Scientist: A tyrosine in a surface loop stands out at this site on the target, a bacterial protein-tyrosine-phosphatase. The target sequence is MKQEKIRLLFVCMGNICRSPSAEAVMKKIVEDRRLTDRIEIDSAGTIGYHAGERADSRMRAHASRRGYRLESLSRPVVTDDFYEFDMIIGMDDQNISDLKRKAPDWESVEKIHRMTDFSRHKTYDHVPDPYYGGDAGFELVLDLLEDACEGLLEHILSDEK

The starting design, a 67-residue minibinder, is VKSIAELFTEFMAYLSEQANELAHRLARRAGDPELYKELQRFIQREAQRIREAFRRAYPDAKLPPFS

Computed backbone of the complex, before any changes:
Amino acid sequence: MKQEKIRLLFVCMGNICRSPSAEAVMKKIVEDRRLTDRIEIDSAGTIGYHAGERADSRMRAHASRRGYRLESLSRPVVTDDFYEFDMIIGMDDQNISDLKRKAPDWESVEKIHRMTDFSRHKTYDHVPDPYYGGDAGFELVLDLLEDACEGLLEHILSDEK
Amino acid sequence: VKSIAELFTEFMAYLSEQANELAHRLARRAGDPELYKELQRFIQREAQRIREAFRRAYPDAKLPPFS
Repeated sequence: MKQEKIRLLFVCMGNICRSPSAEAVMKKIVEDRRLTDRIEIDSAGTIGYHAGERADSRMRAHASRRGYRLESLSRPVVTDDFYEFDMIIGMDDQNISDLKRKAPDWESVEKIHRMTDFSRHKTYDHVPDPYYGGDAGFELVLDLLEDACEGLLEHILSDEK
Repeated sequence: VKSIAELFTEFMAYLSEQANELAHRLARRAGDPELYKELQRFIQREAQRIREAFRRAYPDAKLPPFS
């Protein structure tokens, strides 16, 4: 039997800046490569405080200038995400730590990855929270995510044989 | 001592996390993934309504970003 889609979940704390940007960036790459029947993409937050909110308006503005539409609404990570997704990708050490605490078992912990581990250019070891970083912070997030998402796709395609 | 804003953040985080967990469990027990989507939309809409009510009642409270 042929395998179904690979399912990716991008995670940051609030699901209003980094993870909705990662979702949009990866969706565009997957769409441009005509892989939408092979790769499903979602995002969530380690805290549910922002549930129902759109992405931060400044993050949306920066992303829009690059052709990305951040349209998903914030939601918390739920236990079943660890069963439903093949890869769960955190933006920084705090996200990884929080995901490990939420994981229901050790098989689920093996699904947790760091976004920047897929970077083709290893200039950063995490995707920084842009909230207080001004315009440069939002631009840095998009730069890092574009590079890391391309590397992630290469990783996924190389594992398919 | 926690401020009103801090307590509200904890309330919203707890509420949305628990509601989403139960909504997913309910939809899975029913074998109905569309039910989960409907419940999730409901939870998200009510969360916004509660935030709007809080902002109206306590306009000077500064809510943390948690981005």

How do they meet?

Colleague: The binder's first helix lies along that tyrosine, Y49, and reaches the target's D80. Its second helix faces the target's A51 to E53, and its tail sits by the phosphate-binding loop around G14. Every structure and binding outcome here comes from computed models, without measurement.

Scientist: If the binder carries E21D and L63F, is it predicted to bind more strongly?

Colleague: No, it is predicted to weaken sharply, and no reliable complex emerges. The binder's E21, in the first helix, packs against the target's V78 and T79 and hydrogen-bonds to T79, while L63 in the tail only grazes the target's Y49. Shortening one or enlarging the other could be responsible.

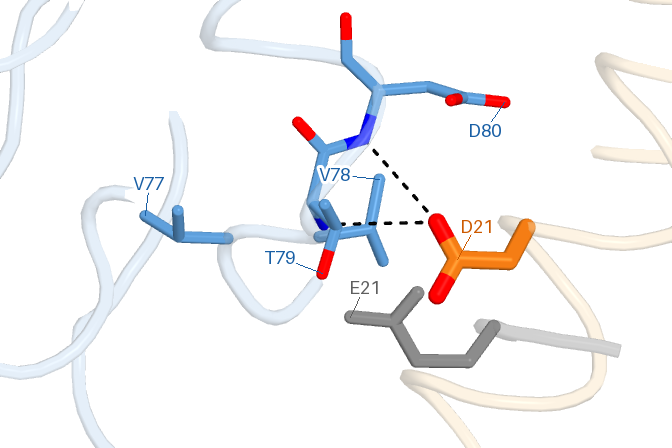
E21D beside the target's V77 to D80, with the old side chain gray, the new one orange and target residues blue. The close-ups each come from a single predicted structure, whose polar contacts are dashed; the text goes by what most predictions agree on, which may be fewer bonds.

Scientist: Does S16A leave predicted binding intact?

Colleague: No, it severely impairs it, leaving the binder's placement uncertain. S16 in the first helix hydrogen-bonds to the backbone of the target's G48. Alanine lacks the hydroxyl, which suggests that this small polar contact helps seat the helix.

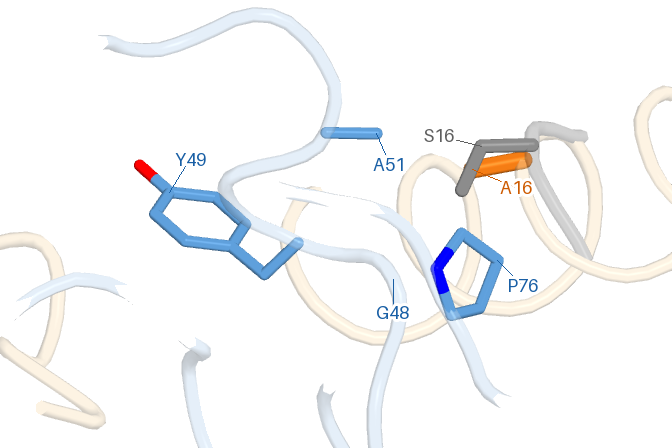
S16A with the target's G48, Y49, A51 and P76.

Scientist: Is the binder expected to bind better or worse after R51L?

Colleague: Much worse, with no dependable pose. From the second helix, R51 hydrogen-bonds to the backbone of the target's Y49 and A51, packs against H50 and E53, and forms a salt bridge with E53. Leucine offers neither charge nor side-chain hydrogen bonds, probably a poor match for this polar patch.

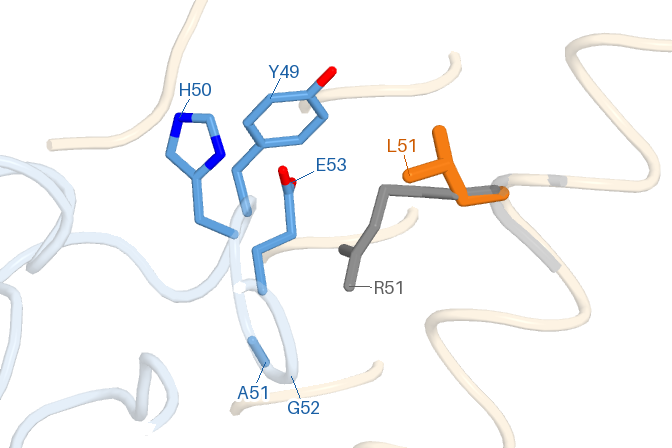
R51L laid onto the earlier design's pose, with the target's Y49 to E53.

Scientist: Does the E17Q variant retain less predicted affinity than the best design so far?

Colleague: Yes, far less, and the model cannot place it convincingly. E17 in the first helix hydrogen-bonds to the target's G48 backbone and rests against G48 and P76. Glutamine is similar in size and can also hydrogen-bond, so the contacts don't fully explain this. The charge or the extra acceptor oxygen may matter.

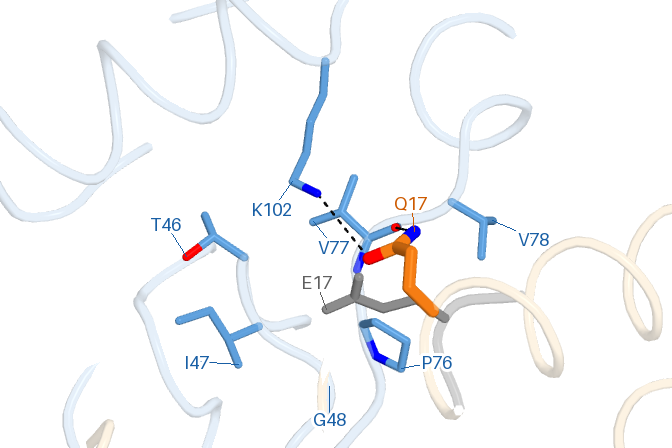
E17Q with the target's T46 to G48, P76 to V78 and K102.

Scientist: Is modelled binding diminished in the Q44D variant?

Colleague: Yes, diminished. Q44 in the second helix packs against the target's G52 and L73 and hydrogen-bonds to the S74 backbone. Aspartate engages only G52, through packing and a backbone hydrogen bond, and the binder's Q48 loses touch with the target's G52 and E53. The shorter side chain seems unable to span the gap.

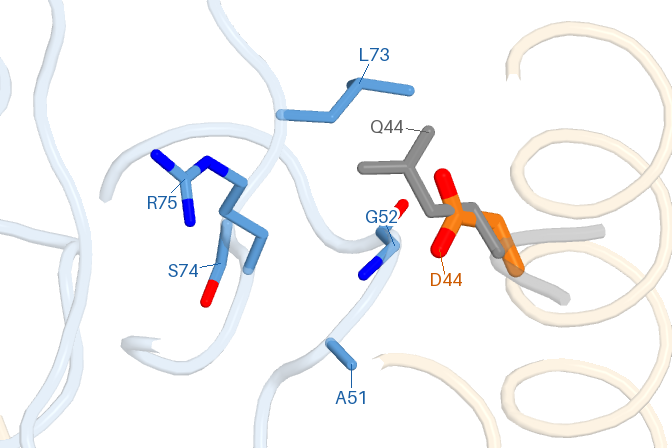
Q44D with the target's A51, G52 and L73 to R75.

Scientist: Would Q44W together with R51F strengthen predicted binding?

Colleague: No, it would weaken greatly, with no credible arrangement of the chains. Aromatic rings replace two flexible polar side chains that bond to the target's backbone, and the salt bridge to its E53 becomes impossible. Either substitution might be enough.

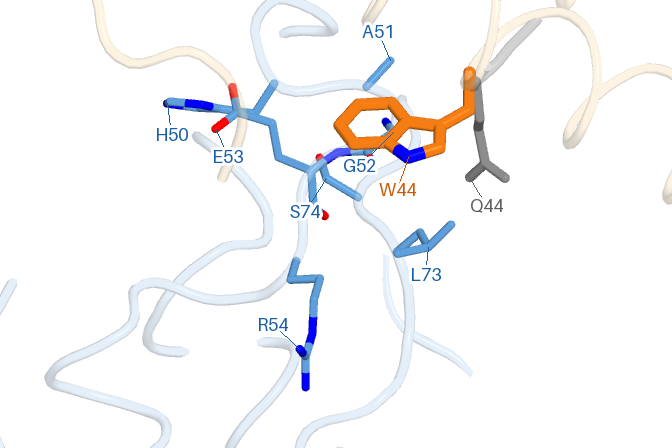
Q44W laid onto the earlier design's pose, with the target's H50 to R54, L73 and S74.

Scientist: Is binding expected to survive H24R with S67Q?

Colleague: No, it is expected to suffer badly, and the pose becomes unreliable. H24 in the first helix hydrogen-bonds to the target's D80. The terminal S67 pairs backbone to backbone with the target's G14, hydrogen-bonds to D129 and packs against I16 and Y131. Glutamine may crowd that recess, but the arginine could also be at fault.

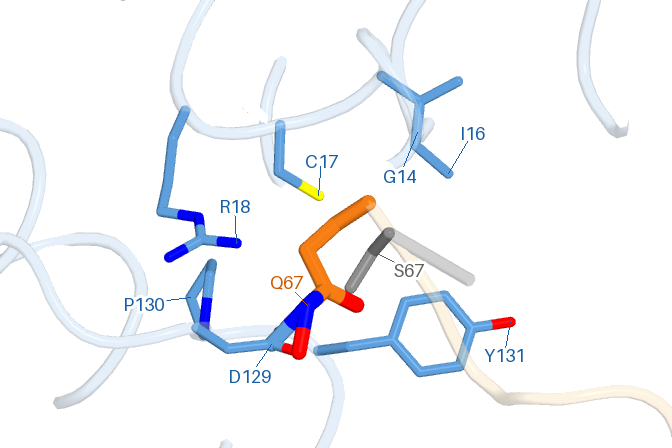
S67Q with the target's G14, I16 to R18 and D129 to Y131.

Scientist: Does predicted binding come out better or worse after A13I and N20S?

Colleague: Much better, and this becomes the best design so far. Both sit in the first helix. A13 touches the target's I47, whereas isoleucine reaches Y49 too, plausibly filling out a hydrophobic patch. Serine keeps the asparagine's packing on the target's P76. Elsewhere, the binder's R55 gains a salt bridge to the target's E53, which Q48 stops touching. Neither substitution can take sole credit.

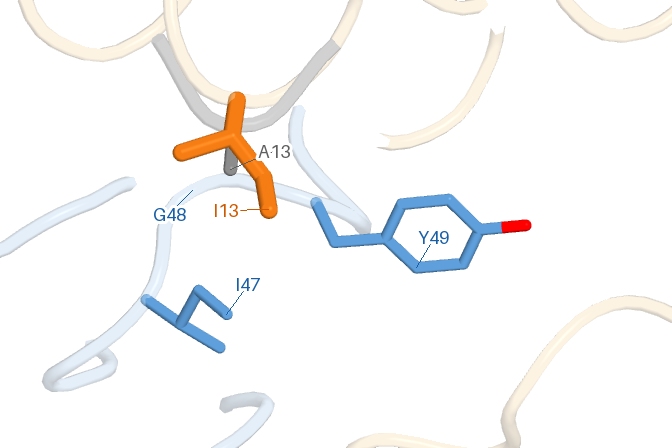
A13I with the target's I47, G48 and Y49.

Scientist: With S20A and E21R added, does the binder retain less computed affinity?

Colleague: Yes, far less. Alanine still packs against the target's P76, but arginine gives up the glutamate's bonds to T79 and merely brushes V78. The binder also loses the R55 salt bridge and a hydrogen bond from Q44 to the target's L73 backbone. A long, positive side chain may fit poorly here, though S20A could contribute.

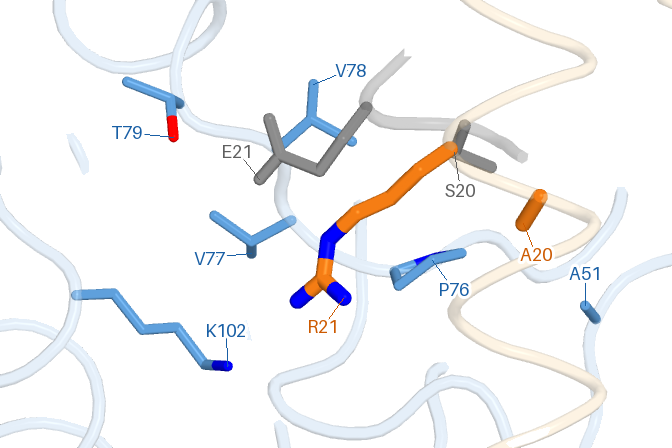
E21R and S20A with the target's A51, P76 to T79 and K102.

Scientist: Is predicted binding diminished by P64N with F66Y?

Colleague: Yes, greatly, and no trustworthy pose remains. In the tail, P64 hardly meets the target's Y49, but F66 nestles among M13, I47 and Y49, its backbone bonding to G14 and H50. An added hydroxyl may not suit that hydrophobic pocket, or removing proline may loosen the tail.

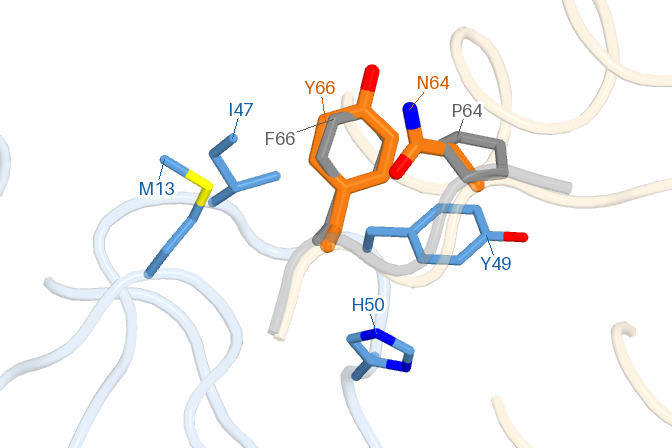
F66Y and P64N with the target's M13, I47, Y49 and H50.

Scientist: If the binder carries P65V, does modelled binding get stronger?

Colleague: Yes, it does, and the substitution is carried forward. P65 packs against the target's Y131 and Y132, with a backbone hydrogen bond to H50. Valine loses that bond and Y132 but packs against H50 and Y131, while the binder's P64 settles onto the target's Y49. Perhaps the tail sits more comfortably without this proline's constraint.

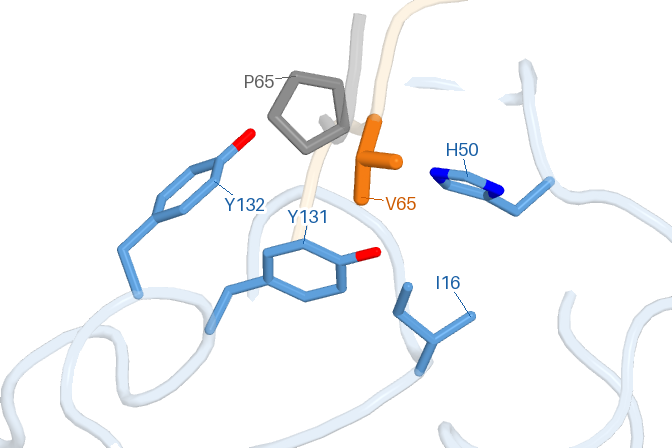
P65V with the target's I16, H50, Y131 and Y132.

Scientist: Does E21G leave predicted binding intact?

Colleague: Yes, essentially untouched, so the best design so far keeps E21. Glycine loses the bonds to the target's T79 and only skims V78 and D80. Meanwhile, the binder's R28 gains a salt bridge to the target's E84, and Q44 packs against L73. Those may compensate, but the T79 bonds appear dispensable, so their loss alone is unlikely to explain the E21R variant.

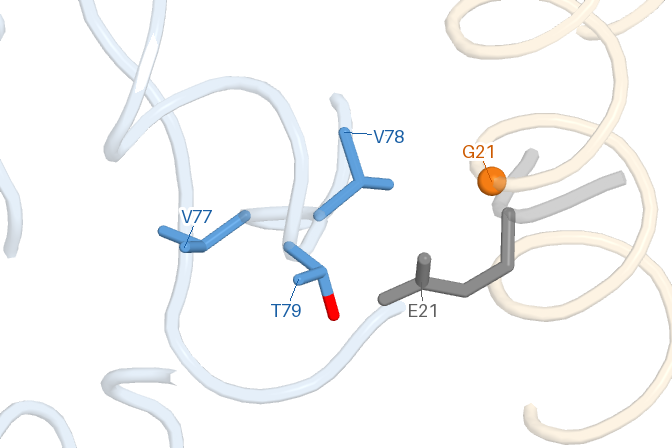
E21G with the target's V77, V78 and T79.

Scientist: Should we expect better or worse binding after E21D with F66E?

Colleague: Far worse, by prediction. Aspartate keeps only a hydrogen bond to the target's T79 backbone. Glutamate at 66 abandons the phenylalanine's pocket and backbone bonds, barely reaching the target's I16 and H50. The binder's M12 also leaves the target's Y49, although P64 gains a backbone bond there and Q44 packs against L73. Since position 21 tolerates glycine, putting a charge at the hydrophobic pocket is the likelier cause.

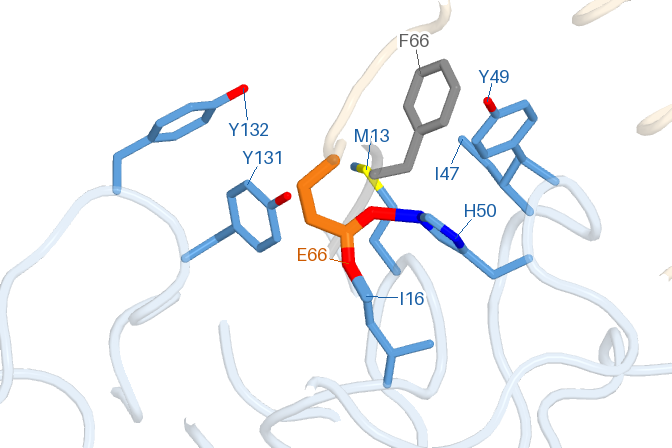
F66E with the target's M13, I16, I47, Y49, H50, Y131 and Y132.

Scientist: Does the variant with H24A and P33R retain less predicted affinity than the best design so far?

Colleague: No, it holds more, and both substitutions stay. By now H24 simply packs against the target's V78 and D80, and alanine does likewise. P33, in the second helix, has no lasting target contact, whereas arginine forms a salt bridge with the target's E84, despite the like-charged R7 nearby. The binder's Q44 also gains packing on L73. The salt bridge is a plausible contributor, though its effect isn't isolated.

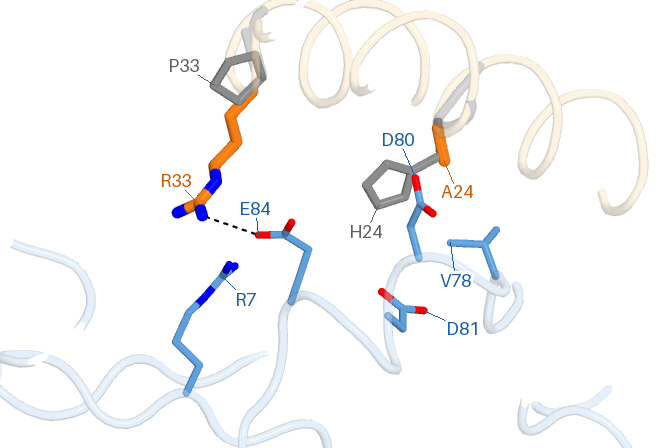
H24A and P33R with the target's R7, V78, D80, D81 and E84.

Scientist: Is computed binding diminished with Q40W and R51Y?

Colleague: Yes, heavily. Tryptophan in the second helix extends Q40's packing on the target's R75 to P76. Tyrosine, however, only packs against the target's Y49, forfeiting the arginine's hydrogen bonds and salt bridge. The binder's Q48 picks up contacts with the target's A51 to E53, while R33 loses E84. Given R51L, the missing arginine is the main suspect.

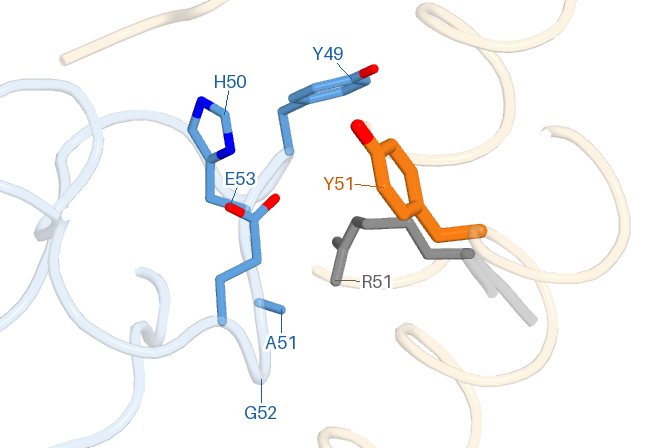
R51Y with the target's Y49 to E53.

Scientist: Would A24N with F66M make predicted binding stronger?

Colleague: No, it would weaken instead. Asparagine keeps alanine's contacts with the target's V78 and D80. Methionine holds on to I47, Y49 and the H50 backbone bond but loses M13 and the bond to G14, while the binder's P64 gains a backbone bond to Y49. A flexible chain probably fills the pocket less well than a ring, though A24N may play a part.

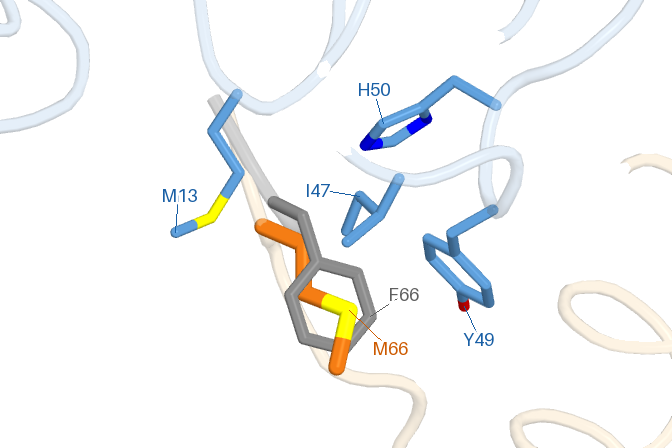
F66M with the target's M13, I47, Y49 and H50.

Scientist: Which design comes out best overall?

Colleague: The one carrying A13I, N20S, H24A, P33R and P65V, which has a confidently modelled interface and is predicted to bind far better than the start. Its sequence is VKSIAELFTEFMIYLSEQASELAARLARRAGDRELYKELQRFIQREAQRIREAFRRAYPDAKLPVFS

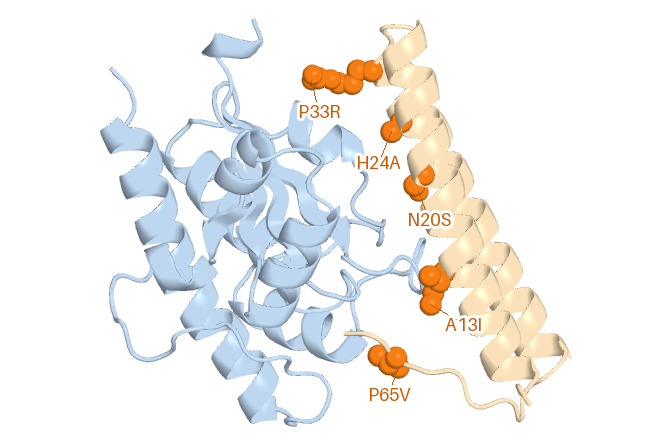
The whole final complex, with the target pale blue, the binder pale orange and side chains that differ from the start as orange spheres.

Scientist: What does this target want from a binder?

Colleague: The predictions favor hydrophobic cover for the target's M13, I47 and Y49, supplied by the binder's F66 and I13, with T9, M12 and P64 around Y49. They favor precise polar partners for the target's backbone: S16 and E17 at G48, Q44 at L73 and S74, and R51 at Y49 and A51, where the arginine also pairs with E53. Valine beats proline at binder position 65, small residues fit at 20 and 24, and arginines at 28 and 33 complement the target's D80 and E84.

The substitutions to avoid are those that remove the hydroxyl at 16, the carboxylate at 17 or the arginine at 51, or put a short acid at 44. Replacing F66, enlarging S67 and placing arginine at 21 also look unfavorable, although that evidence comes only from paired substitutions.